The target is a bacterial RNA-binding protein, or possibly one domain of it: MNANFLEGTFQLRSDYIPLCDLLKICDIAETGGEAGLLIIDGEVMVDGEVELRKRAKIRAGQVVSGDGFRIHIAPAP

The starting design is an 82-residue minibinder: SLEELQLRFARRAVPFLREAKREGYSNEEIARRIREIVEELASSPGEARALWELAAFFVDVLFGPDATPEQHEEVERMGAAQ

The site combines the target's helical residues Leu37, Ile40 and Asp41 with loop residues Gly42 and Val50 through Lys57. It offers hydrophobic side chains, accessible backbone and a basic cluster of Arg53, Lys54, Arg55 and Lys57. The starting binder meets it mainly through helices 2 and 3.

All structures and binding effects described here are computed, and none is measured in a laboratory. Each round makes one mutation in the template, meaning the best design so far.

## Round 1: position 35

Where does the Arg35→Lys variant land relative to the starting design?

It is predicted to be on par. From helix 2, the arginine forms a salt bridge with target Asp41 and a hydrogen bond to its backbone, whereas lysine holds no steady contact. Losing both at so little cost suggests that they contribute little. The template keeps Arg35.

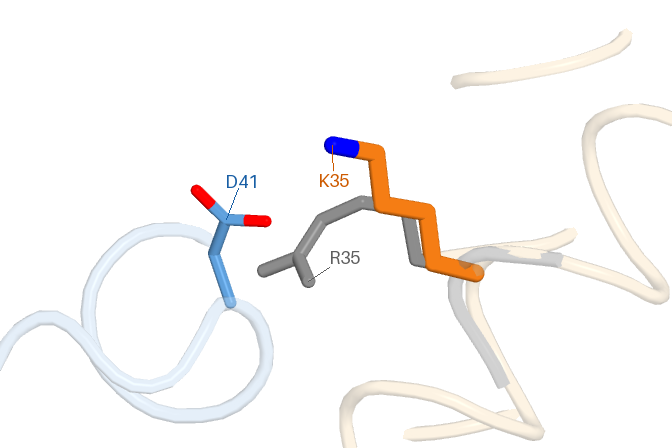
Arg35→Lys beside target Asp41, with the old side chain in gray, the new one in orange and the target in blue. These views use one predicted model apiece and draw its polar contacts as dashes; a bond that most other predictions lack is treated as absent in the text.

## Round 2: position 71

If the binder carried Gln71→Glu, would its binding get stronger?

Yes, predicted binding gets much stronger. The glutamine in helix 4 has no stable partner on the target, but glutamate forms a salt bridge with target Arg55, and binder Asp60 gains one with the same arginine. Since glutamine and glutamate are nearly the same size, the added negative charge is the likely cause. Glu71 enters the template.

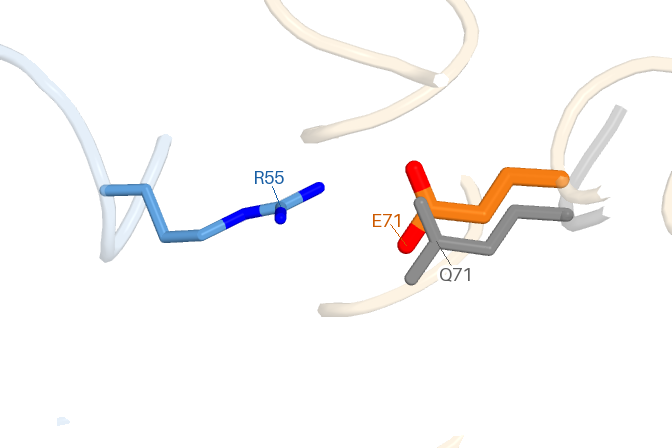
Gln71→Glu with target Arg55.

## Round 3: position 49

Does Arg49→Gln gain or lose affinity compared with the template?

Neither; computed affinity is about the same. Both side chains rest against target Leu37 from helix 3, so this contact apparently needs no positive charge. Binder Ala56 loses touch with target Ile40 without an evident penalty. Arg49 stays.

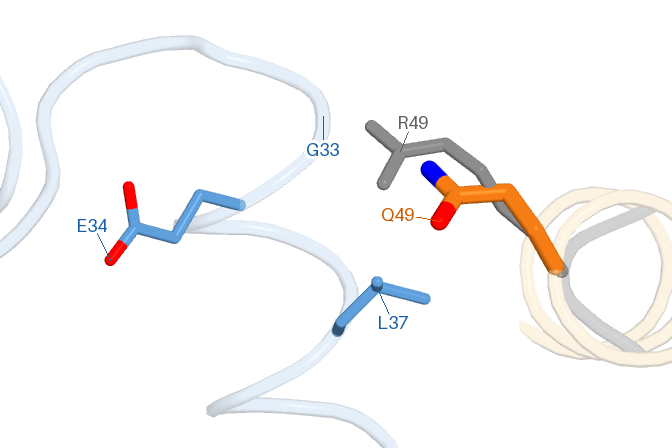
Arg49→Gln with target Gly33, Glu34 and Leu37.

## Round 4: position 59

Is the Val59→Tyr variant worse at binding than the template?

Yes, it is predicted to be worse. Either residue in helix 3 contacts target Ile40, Leu52 and Arg53, but the neighbors change. Binder Asp60 loses its hydrogen bond to the backbone of target Lys54 and gains a salt bridge with target Arg53, while binder Phe63 comes away from that arginine. The larger ring probably disrupts a close fit, and Val59 is retained.

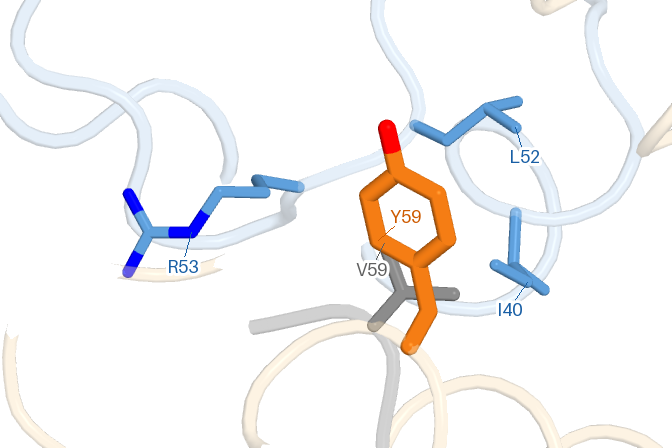
Val59→Tyr among target Ile40, Leu52 and Arg53.

## Round 5: position 56

Is Ala56→Arg an upgrade?

No, it is a large predicted downgrade. The alanine in helix 3 sits against target Ile40. With arginine, the binder cannot be placed reliably, so its new contacts are unknown. A long, charged side chain plausibly fails to fit where a methyl group meets a hydrophobic surface. The template keeps Ala56.

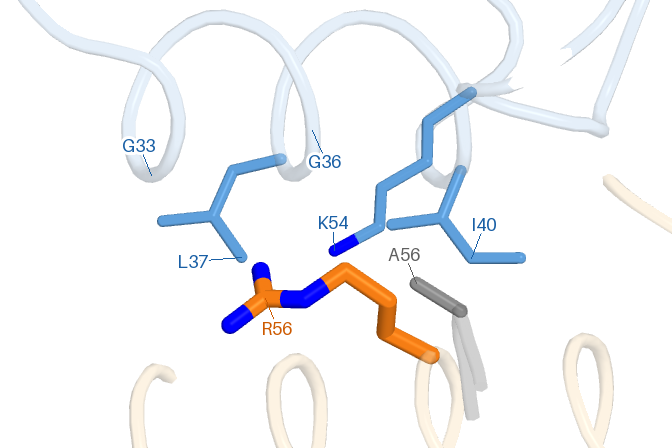
Ala56→Arg with target Gly33, Gly36, Leu37, Ile40 and Lys54.

## Round 6: position 34

Where does Ile34→Leu rank against the template?

The prediction puts them about level. Isoleucine in helix 2 only grazes target Ile40, while leucine packs against it. The fuller contact brings no clear benefit, perhaps because the two side chains are so alike in size and hydrophobicity. Ile34 remains.

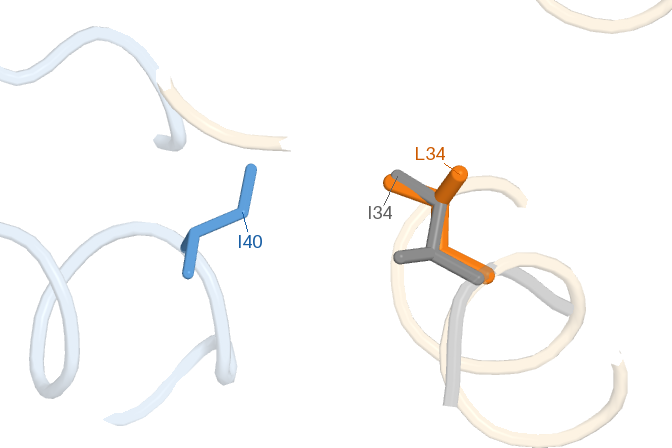
Ile34→Leu beside target Ile40.

## Round 7: position 31

Would Ala31→Met strengthen binding?

No, modelled binding weakens sharply. This helix 2 alanine lightly brushes target Ile40, Asp41, Gly42 and Leu52. Such slight contact might look like space to fill, yet the methionine variant yields no trustworthy binding arrangement. The gap is probably too narrow for it, and Ala31 stays.

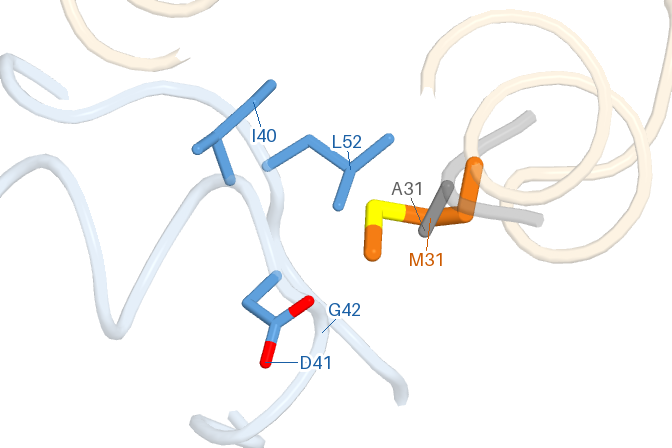
Ala31→Met among target Ile40, Asp41, Gly42 and Leu52.

## Round 8: position 71

Does the Glu71→Val variant gain or lose affinity?

It loses a great deal of predicted affinity. Valine cannot reproduce glutamate's salt bridge with target Arg55, and the binder's placement becomes uncertain. With both neutral glutamine and hydrophobic valine far behind glutamate, charge appears to be what counts here. The template keeps Glu71.

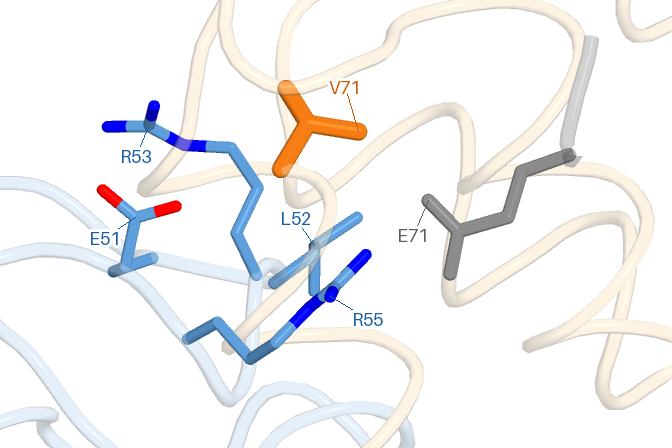
The Glu71→Val variant laid onto the template's pose, with target Glu51, Leu52, Arg53 and Arg55.

## Round 9: position 52

Does Trp52→Leu make the design a worse binder?

No, it is predicted to bind better. Tryptophan in helix 3 lies against target Leu37, Ile40 and Asp41. Leucine keeps the two hydrophobic partners and drops the aspartate, while binder Ala55 now reaches target Ile40. The smaller side chain may let the two helices settle together more comfortably. Binder Leu52 joins Glu71 in the template.

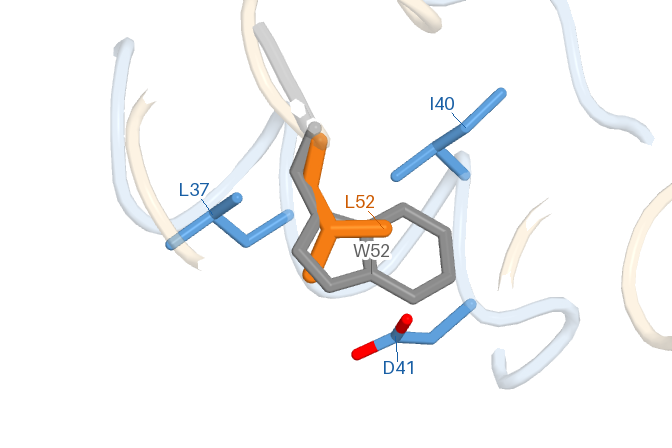
Trp52→Leu with target Leu37, Ile40 and Asp41.

## Round 10: position 65

Is Pro65→Glu an upgrade?

No, the prediction makes it more of a sidegrade. The loop proline just skims target Arg53, and glutamate finds no lasting contact. An acid near the basic cluster seems to offer little unless it is positioned to pair with a partner. Pro65 is kept.

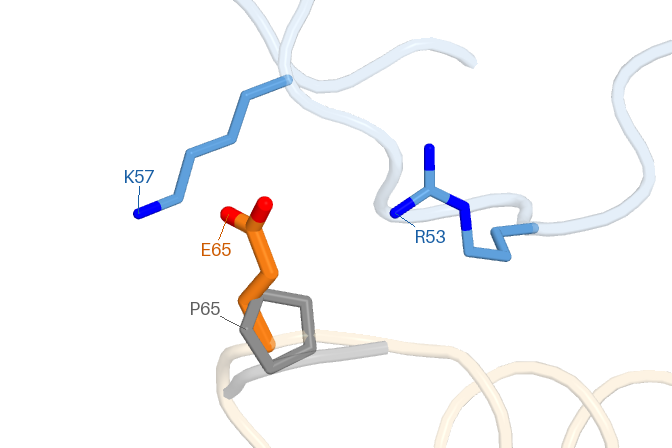
Pro65→Glu with target Arg53 and Lys57.

## Round 11: position 27

Where does the Asn27→Val variant land relative to the template?

It lands far below in the prediction. Asparagine in helix 2 touches target Val50 and Leu52 and hydrogen-bonds to the Val50 backbone. Valine preserves the packing, but its side chain cannot make that bond. Binder Glu28 also loses contact with target Val50, as does binder Ala55 with target Ile40, suggesting that the bond helps align the wider interface. Asn27 stays.

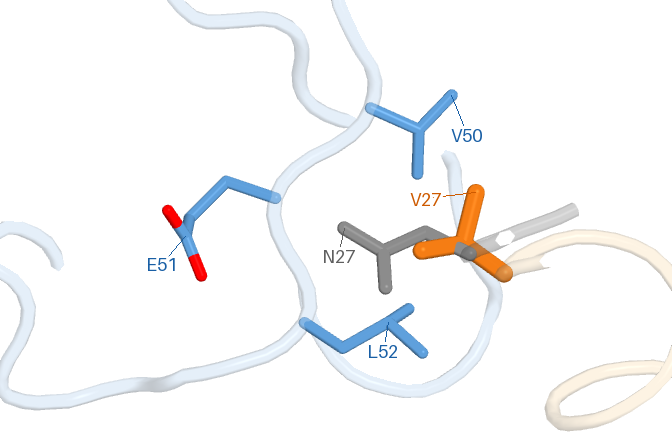
Asn27→Val with target Val50, Glu51 and Leu52.

## Round 12: position 34

If the binder carried Ile34→Glu, would it bind more tightly?

No, it is expected to bind much more weakly. In the current template, Ile34 rests against target Ile40. Glutamate hardly reaches that residue, and binder Ala55 loses it too. Given that leucine is tolerated, the likely problem is a charge in hydrophobic surroundings. The template keeps Ile34.

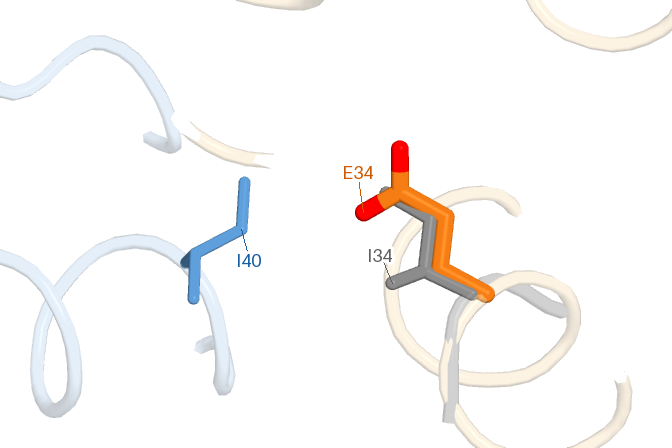
Ile34→Glu beside target Ile40.

## Round 13: position 60

Is affinity gained or lost with Asp60→Tyr?

Computed affinity falls steeply. From helix 3, aspartate hydrogen-bonds to the backbone of target Lys54 and Arg55, and also packs and forms a salt bridge with Arg55. Tyrosine retains only the packing. Farther away, binder Ile34 and Ala55 lose target Ile40, and binder Leu52 loses target Leu37. The short acid appears to anchor the interface in a way that a bulky neutral ring cannot. Asp60 remains.

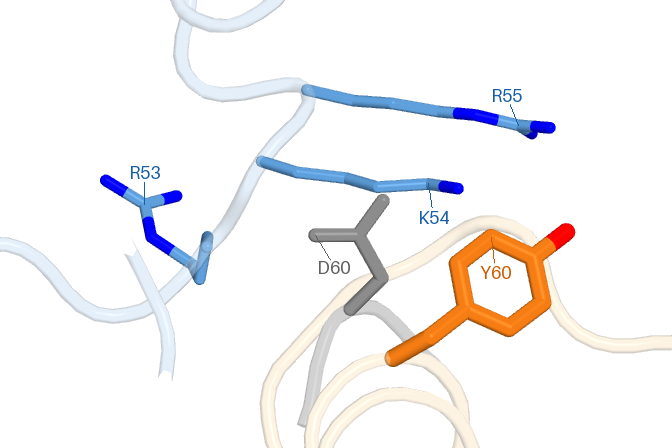
Asp60→Tyr with target Arg53, Lys54 and Arg55.

## Round 14: position 64

Is the Gly64→Leu variant worse at binding than the template?

No, its predicted binding is better. The loop glycine scarcely meets target Arg53, whereas leucine lies against both Arg53 and Arg55. Binder Ala31 also gains contact with target Leu52. Arginine has a hydrocarbon stem beneath its charged tip, which may explain why a nonpolar partner suits it. Leu64 is carried forward.

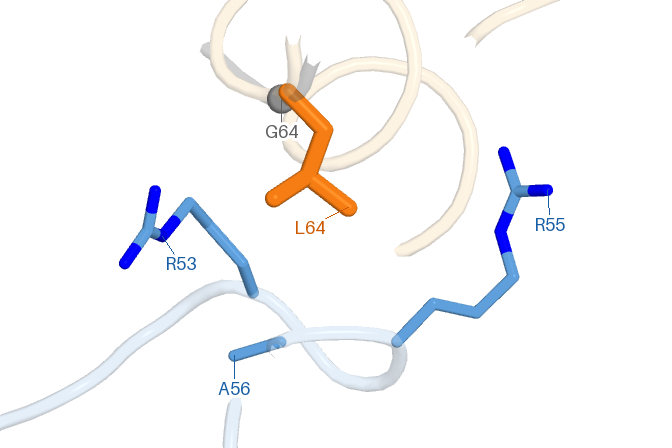
Gly64→Leu with target Arg53, Arg55 and Ala56.

## Round 15: position 28

Is Glu28→Leu an upgrade?

No, it is a predicted sidegrade. Both side chains contact target Val50 from helix 2. The carbons of glutamate may already supply what this contact needs, leaving little for leucine to add. Glu28 stays.

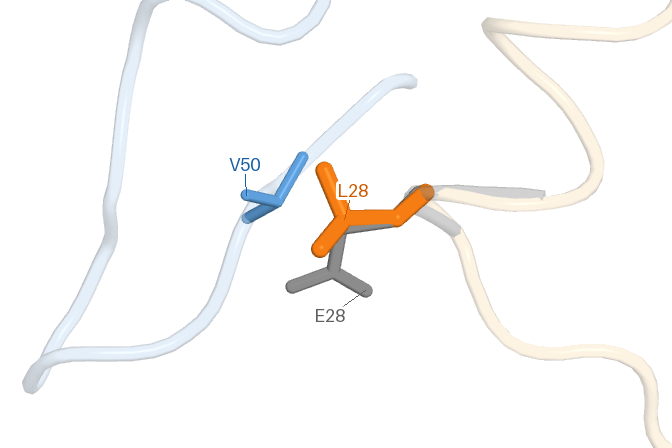
Glu28→Leu beside target Val50.

## Round 16: position 31

Where does Ala31→Thr stand relative to the template?

It is predicted to fall below it. Alanine now contacts target Leu52, but threonine meets target Asp41 instead. Binder Glu53 gains target Leu37, while binder Glu28 loses target Val50 and binder Ile34 loses target Ile40. As with methionine, extra bulk is the probable cause, although the penalty is milder. The template keeps Ala31.

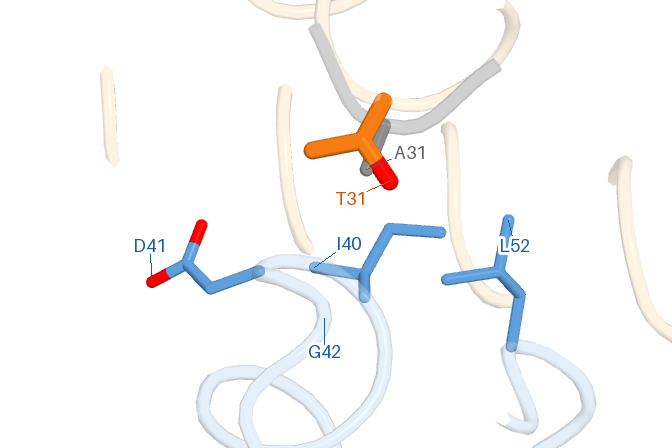
Ala31→Thr among target Ile40, Asp41, Gly42 and Leu52.

## The resulting design

The best design of the series carries Trp52→Leu + Gly64→Leu + Gln71→Glu. It ranks far above the starting design, and its interface is predicted with confidence.

Its sequence is: SLEELQLRFARRAVPFLREAKREGYSNEEIARRIREIVEELASSPGEARALLELAAFFVDVLFLPDATPEEHEEVERMGAAQ

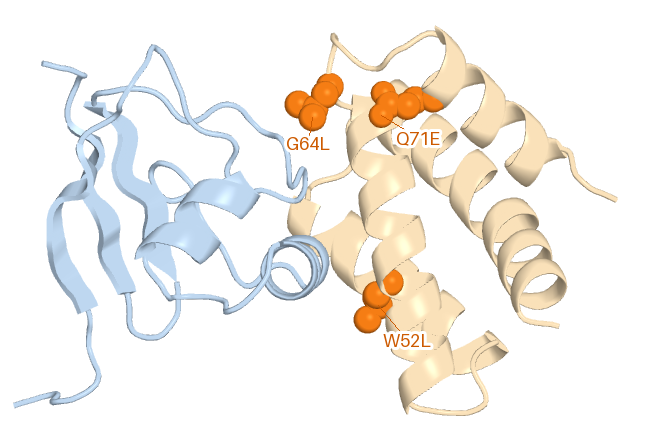
The whole final complex, with the target in pale blue, the binder in pale orange and the side chains from Trp52→Leu + Gly64→Leu + Gln71→Glu as orange spheres.

## What this target wants

Along the target's loop, the predictions favor precisely placed polar groups. Binder positions 60 and 71 call for acids directed at target Arg55, with Asp60 also bonding to the target backbone. Position 27 favors a hydrogen-bonding residue such as asparagine facing the backbone of target Val50.

Around these anchors, the predictions favor medium-sized hydrophobic side chains on the binder: leucine at 52 against target Leu37 and Ile40, isoleucine or leucine at 34, valine at 59, and leucine at 64 against target Arg53 and Arg55. Binder Ile30, Ala55, Phe63 and Asp66 also make contact, though their preferences are untested. Positions 28, 35, 49 and 65 tolerate the one substitution tried at each.

The predictions argue against enlarging the binder's alanines at 31 and 56, placing bulky aromatic rings at 52, 59 or 60, and putting an acid at 34. They also strongly disfavor giving up the polar contacts at 27, 60 and 71.